Begin with a tyrosine. It sits on a strand of the target, a broad aromatic ring with a polar edge, and one helix of our binder lies against it. The target is the hydrogenase maturation factor HypA from Eubacteriales, a protein that helps deliver nickel to hydrogenase enzymes.

Target sequence: MLPVHELSIMQSIFDIIIDNAAKHRLRTITKINVVAGEISGVEPAALDFAFEYFAQGSLAEGAEFTITQVPVTGRCIRCGESLKGIVNLNCKCKEGPEYEMLTGNELFVNTVTGESEG

The binder is a minibinder of 64 residues, and it started out like this.

Starting design: VNHIELDLSKGGEGSGWIMPKLSEEQLEVMREKFLEELAKAPPSEKDEMIKNFEHVMKSFIKQL

Backbone model:
């Protein structure tokens, strides 16, 4: 049984890849790369299963589907020290750090590779 | 045939982006991962880890 969350995400992915394939006149899609942050809430294996389900009978049938995971990183806006993962904090600000997240929460279709007429 | 690679990583119209911003569910995932790491840590480090993580959570909650 596929998780509902990953099915909804895959619907969004297919909306994106089909729309872009049409705009660029791709007749087939051969490779898709998705970037998923560490805390995006995406389980890679579940997303792989969802891809196989959605790809059947589509332009992406048989395409290579890959997921690139990105760790949480951030930066303290007071002193500039980096947050490297959720457990390794280097900031020494006396009032405590105030972090902005730089990576780790993203979810996007990074690249779509395909074939068009010559 | 031409082999074409589309780069959808940038924002804007036609982009590949699915999540527009940080969500409460993502922060809960982060909290769960932190608790797993806390359980593994030496007792002498745990208080500092908790204090620092509370600052991280406060910072990111502002961004919801």
């Amino acid at each position: 049984m596929l998780p509902v969350h990953e099915l909804s995400i895959m619907q969004s992915i297919f909306d994106i890849i089909i729309d872009n394939a049409a705009k660029h006149r791709l007749r087939t899609i051969t490779k898709i790369n998705v970037v998923a942050g560490e805390i995006s809430g995406v389980e890679p294996a579940a997303l792989d299963f969802a891809f196989e389900y959605f790809a059947q009978g589509s332009l992406a049938e048989g395409a290579e589907f890959t997921i690139t995971q990105v760790p949480v990183t951030g930066r303290c806006i007071r002193c500039g020290e980096s947050l490297k993962g959720i457990v390794n904090l280097n900031c020494k600000c006396k009032e405590g750090p105030e972090y902005e997240m730089l990576t780790g929460n993203e979810l996007f279709v990074n690249t779509v590779t395909g074939e068009s007429e010559g | 045939v031409n082999h074409i690679e589309l780069d959808l990583s940038k924002g804007g119209e036609g982009s590949g982006w699915i999540m527009p911003k940080l969500s409460e569910e993502q922060l809960e995932v982060m909290r769960e991962k932190f608790l797993e790491e806390l359980a593994k840590a030496p007792p002498s480090e745990k208080d500092e880890m908790i204090k620092n993580f509370e600052h991280v959570m406060k910072s990111f909650i502002k961004q919801l």

That tyrosine is Y99 of the target. Around it the binder used three surfaces. Its first strand, N2 to L6, ran along target residues 112 to 116, backbone to backbone. Its loop put I18 among the target's S12, I13, I16 and L107. Its two helices covered I39, I86, V87, L89 and Y99.

Everything here, structures and outcomes alike, is a prediction model's view of the interface, not a lab result. Each design was built from the best design so far and compared with it.

Design 1: L22V

The first swap was L22V, in the binder's loop just before helix 1. Predicted affinity stayed about where it was, so the starting design remained the best design so far. L22 had packed on the target's M101, and V22 held no steady contact. The shorter side chain probably fell short of M101, yet that contact seemed to count for little.

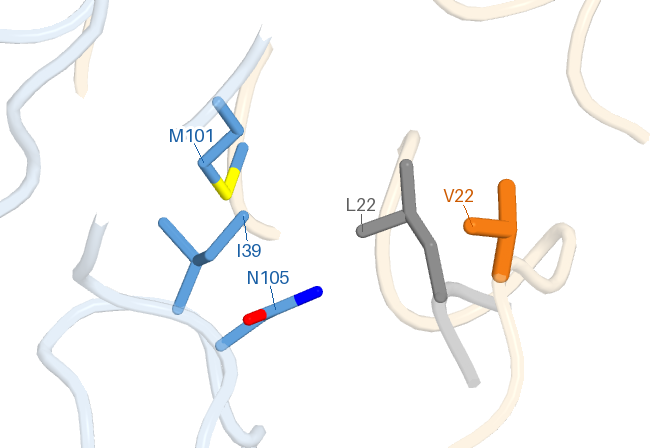
Old side chain in gray, new one in orange, target in blue: L22V on the binder, near I39, M101 and N105 of the target. Here and below, any dashes link polar atoms that lie close in one sampled model; the text counts only contacts that most of the models share.

Design 2: L22M/E37A

Next came two swaps together, L22M in the same loop and E37A on helix 1. The pair was predicted neither to improve nor to impair binding, and it was not carried forward. M22 still packed on the target's M101, and A37 still packed on V87. Both new residues could keep these greasy contacts, which may be why so little changed.

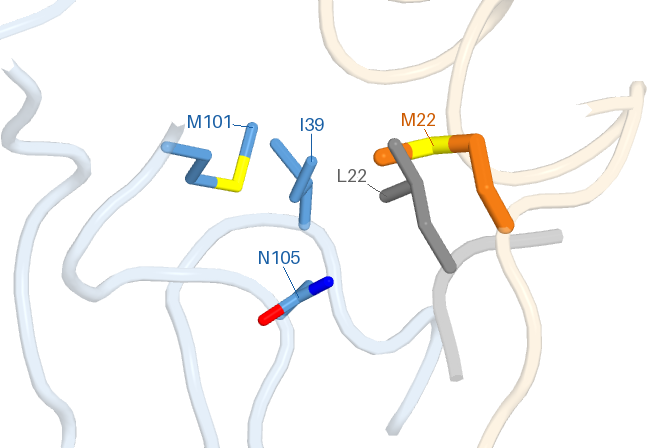
The L22M swap beside I39, M101 and N105 of the target.

Design 3: Q26P

Q26P put a proline near the start of helix 1. The complex was predicted to be about as stable as before, and the best design so far stood. Q26 had packed on the target's I39 and S40, and its side chain had hydrogen-bonded to the backbone of N105. P26 packed on I39 and N105 but lost that bond, since proline's side chain has no polar group. The packing that remained may have made up for it.

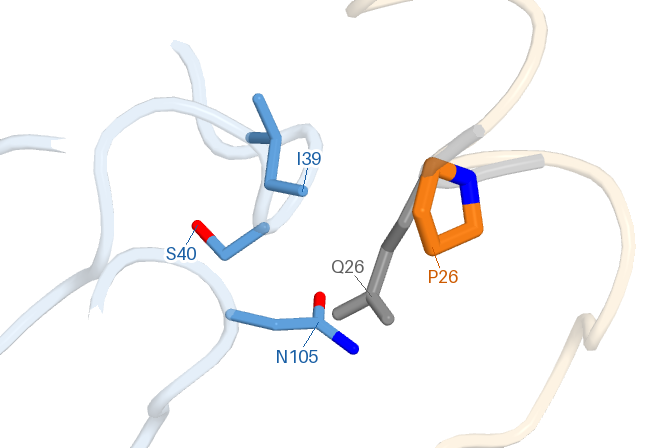
The Q26P swap beside I39, S40 and N105 of the target.

Design 4: E5K/S15D

Two charge changes followed: E5K on the binder's strand and S15D in its loop. Predicted affinity barely moved, and neither swap was kept. E5 had packed on the target's T111, and K5 did the same. T111 carries no charge, so it probably had little preference between the two. Residue 15 hardly met the target before or after, with only a slight brush against I16.

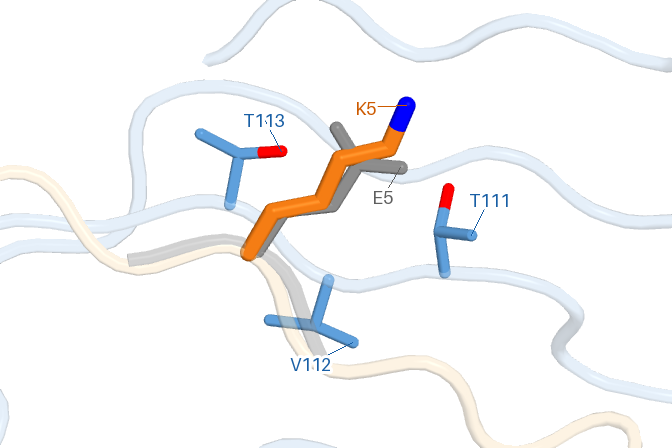
The E5K swap beside T111, V112 and T113 of the target.

Design 5: H55M

H55M sat on helix 2, at the edge of the interface. It was predicted to leave binding much as it was, so the best design so far did not change. H55 had packed on the target's P97, and M55 packed there too. Proline offers a nonpolar surface that either side chain can cover. Elsewhere, the salt bridge between the binder's K62 and the target's E98 disappeared, without a visible penalty.

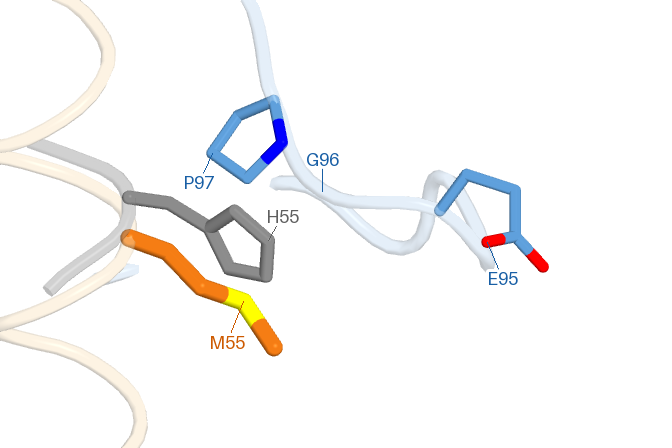
The H55M swap beside E95, G96 and P97 of the target.

Design 6: I18E/S59Q

Here I18E, in the loop, was joined by S59Q on helix 2. Together they were predicted to impair binding, and the design was dropped. I18 had packed on the target's S12, I13, I16 and L107, with a backbone hydrogen bond to L107. E18 kept none of this, probably because a charged side chain is poorly suited to so nonpolar a pocket. Q59 kept its side chain's bond to the backbone of Y99 but no longer packed on the ring. The two swaps came together, so the blame can't be divided.

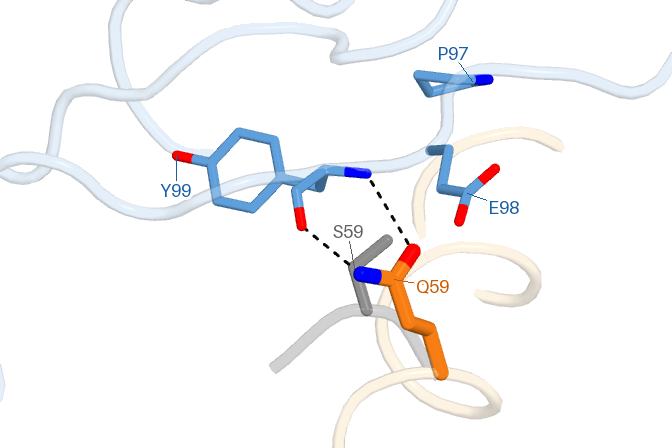
The S59Q swap beside P97, E98 and Y99 of the target.

Design 7: L8F/I18K

I18 was changed again, this time to lysine, alongside L8F at the end of the binder's strand. The pair was predicted to destabilize the complex, and the best design so far stayed in place. F8 reached more of the target than L8 had, adding N110 and V112 to N20 and V109, and it kept its backbone bond to N110. K18, like E18 before it, held no steady contact. Losing a nonpolar side chain from that pocket is the likelier cause, though L8F was never tested alone.

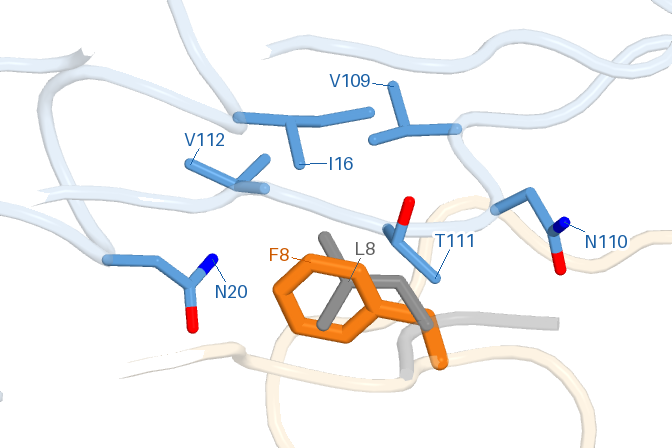
The L8F swap beside I16, N20, V109, N110, T111 and V112 of the target.

Design 8: N52D

N52D was a single swap on helix 2, nearly equal in size but adding a negative charge. Predicted affinity was essentially unchanged, and N52 stayed. N52 had packed on the target's L89, and D52 did too. Leucine has no charge to attract or repel the new group, which may be why the swap passed almost unnoticed.

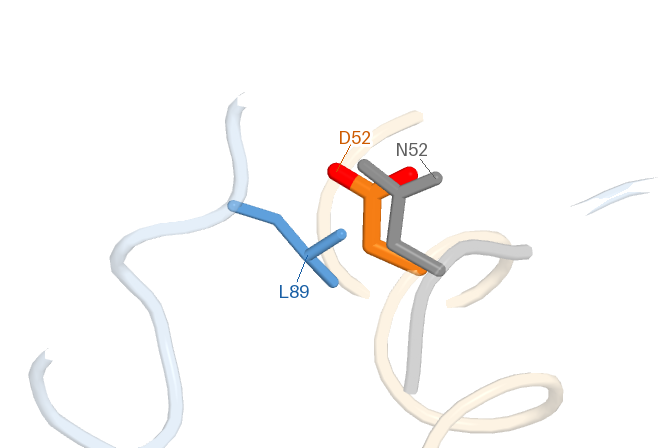
The N52D swap beside L89 of the target.

Design 9: M30F/H55N

M30F, in the middle of helix 1, came with H55N on helix 2. The pair was predicted to improve binding, and this became the best design so far. M30 had packed on the target's I39 and I86; F30 kept both and added V72. A broad aromatic ring suits a nonpolar patch like this one, so it may well have helped. N55 only grazed P97, where H55 had packed. Still, the swaps arrived together, and neither can claim the gain.

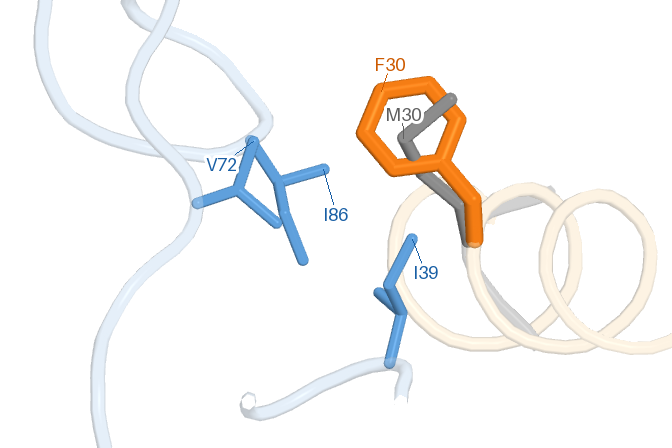
The M30F swap beside I39, V72 and I86 of the target.

Design 10: L6F/N52F

Two phenylalanines were added next, L6F on the strand and N52F on helix 2. Predicted affinity fell, and both were discarded. Yet the contacts had grown. F6 kept N20 and H24 of the target and added L26, while F52 went from packing on N90 alone to touching L83, V87, N88, L89 and Y99. Contacts alone don't explain the loss, and the pair doesn't show which ring was at fault.

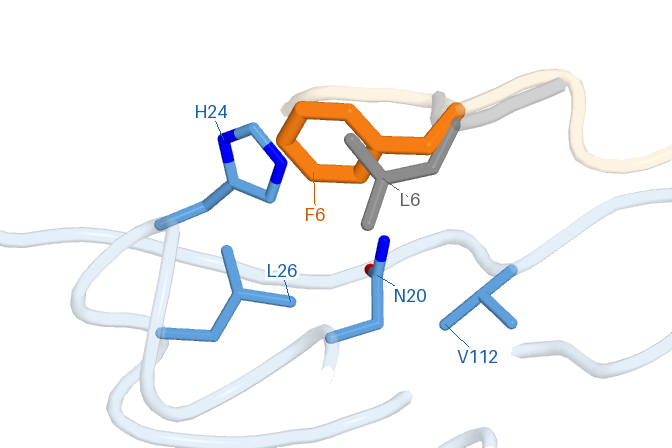
The L6F swap beside N20, H24, L26 and V112 of the target.

Design 11: N2R

N2R placed a positive charge at the start of the binder's strand. The complex was predicted to be neither more nor less stable, and N2 was retained. Residue 2 met the target through a backbone hydrogen bond with S116, and R2 kept it. Because that bond doesn't use the side chain, the swap probably had little to disturb.

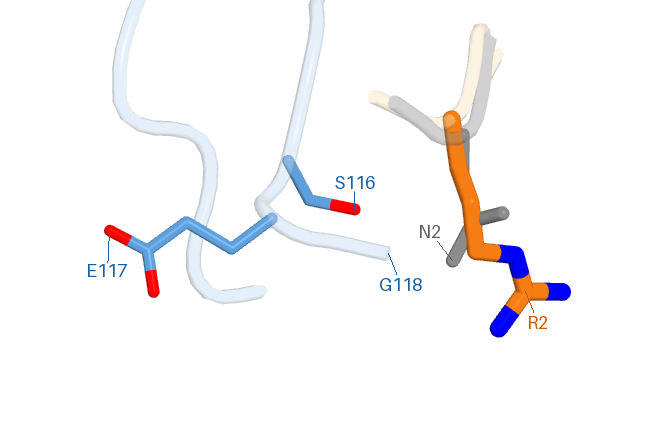
The N2R swap beside S116, E117 and G118 of the target.

Design 12: Q26N

Position 26 came back with Q26N, a side chain one carbon shorter but with the same amide. This single swap was predicted to improve binding, and it became the best design so far. Q26 had hydrogen-bonded through its side chain to the backbone of the target's N105. N26 bonded instead to the backbone of I39, while still packing on I39 and N105. The shorter amide may simply suit this spot better.

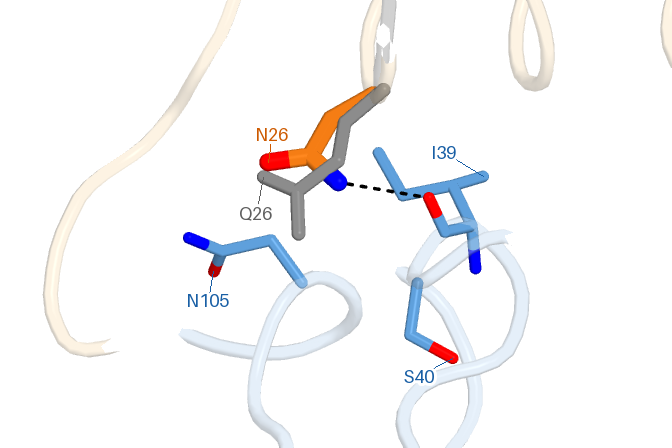
The Q26N swap beside I39, S40 and N105 of the target.

Design 13: L6T

L6T replaced a greasy strand residue with a small polar one. Predicted affinity came out level, and L6 was kept. L6 had packed on the target's N20 and H24. T6 packed on N20 and hydrogen-bonded to both, with the backbone bond to V112 intact. These target residues are polar themselves, so new hydrogen bonds may have offset the lost nonpolar packing.

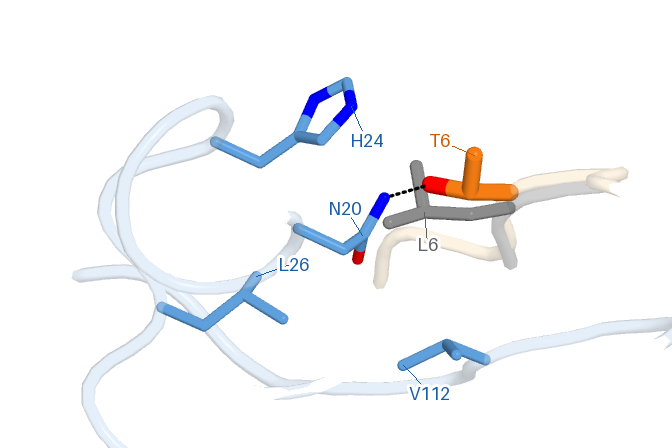
The L6T swap beside N20, H24, L26 and V112 of the target.

Design 14: E37D/M49H

E37D on helix 1 was paired with M49H on helix 2. Together they were predicted to make no real difference to binding, and neither was adopted. E37 had only grazed the target's V87, and D37 only grazed I86. H49 packed on V87 as M49 had. With the contacts so similar, an even result is no surprise.

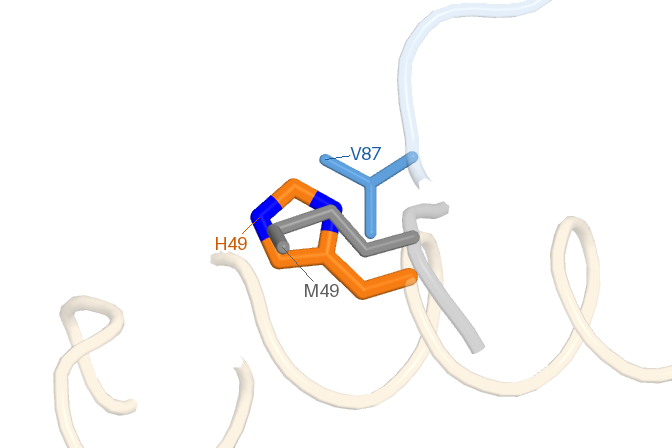
The M49H swap beside V87 of the target.

Design 15: V29W

V29W put the largest side chain of all on helix 1. It was predicted to impair binding, and the best design so far held. V29 had packed on the target's I39; W29 kept that contact and added G41. The contacts therefore don't account for the drop. Perhaps so much bulk was hard to fit there, but that is only a guess.

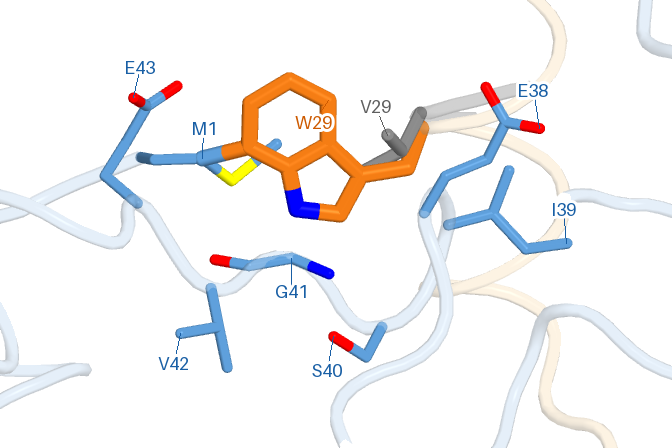
The V29W swap beside M1, E38, I39, S40, G41, V42 and E43 of the target.

Design 16: F60L

F60L traded an aromatic ring for a smaller nonpolar side chain on helix 2. The complex was predicted to be stabilized, and this became the best design so far. F60 had packed on the target's L83, Y99, E100 and M101; L60 kept only Y99 and M101. Elsewhere, the binder's F30 now reached M101 and its F53 reached L89. A smaller residue may have let its neighbors settle closer.

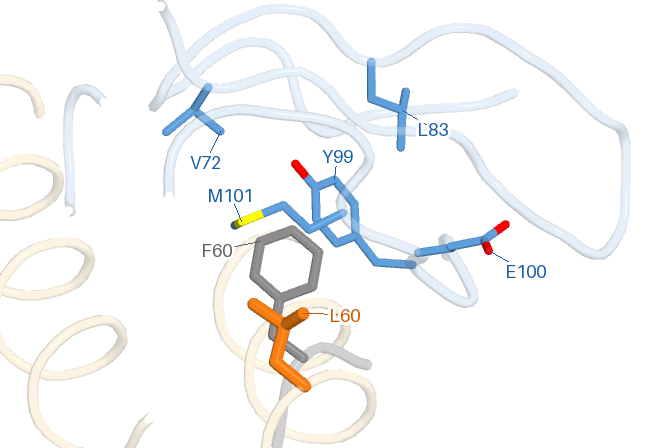
The F60L swap beside V72, L83, Y99, E100 and M101 of the target.

Where it ended

The last design was the best overall. It carried M30F, H55N, Q26N and F60L, and its predicted affinity was far above the starting design's.

Final design: VNHIELDLSKGGEGSGWIMPKLSEENLEVFREKFLEELAKAPPSEKDEMIKNFENVMKSLIKQL

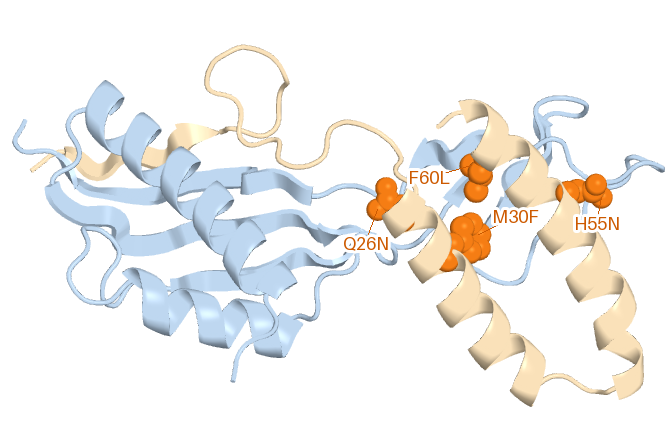
The whole final complex, with the target in pale blue, the binder in pale orange, and the side chains that differ from the start as orange spheres.

What this target wants from a binder

The predictions favor a nonpolar residue at position 18, facing the target's S12, I13, I16 and L107. Both designs with a charge there did worse, although each carried a second swap. On helix 1, they favor a short amide at 26, able to bond to the backbone of I39; proline there was merely tolerated. Phenylalanine at 30 looks promising against I39, V72 and I86, but it was only tested together with H55N.

Against Y99 and M101, leucine at 60 was favored over phenylalanine. At 29, valine was favored over tryptophan. So more size, or more contact, is not a safe goal in itself: the double phenylalanine design gained contacts and still lost ground.

The strand seems to rely heavily on its backbone pairing with residues 110 to 116, and its side chains at 2 and 6 had some freedom. Positions 22, 49 and 52 also accepted modest changes. What to avoid, then, is charge in the I18 pocket and large rings added where a smaller side chain already fits.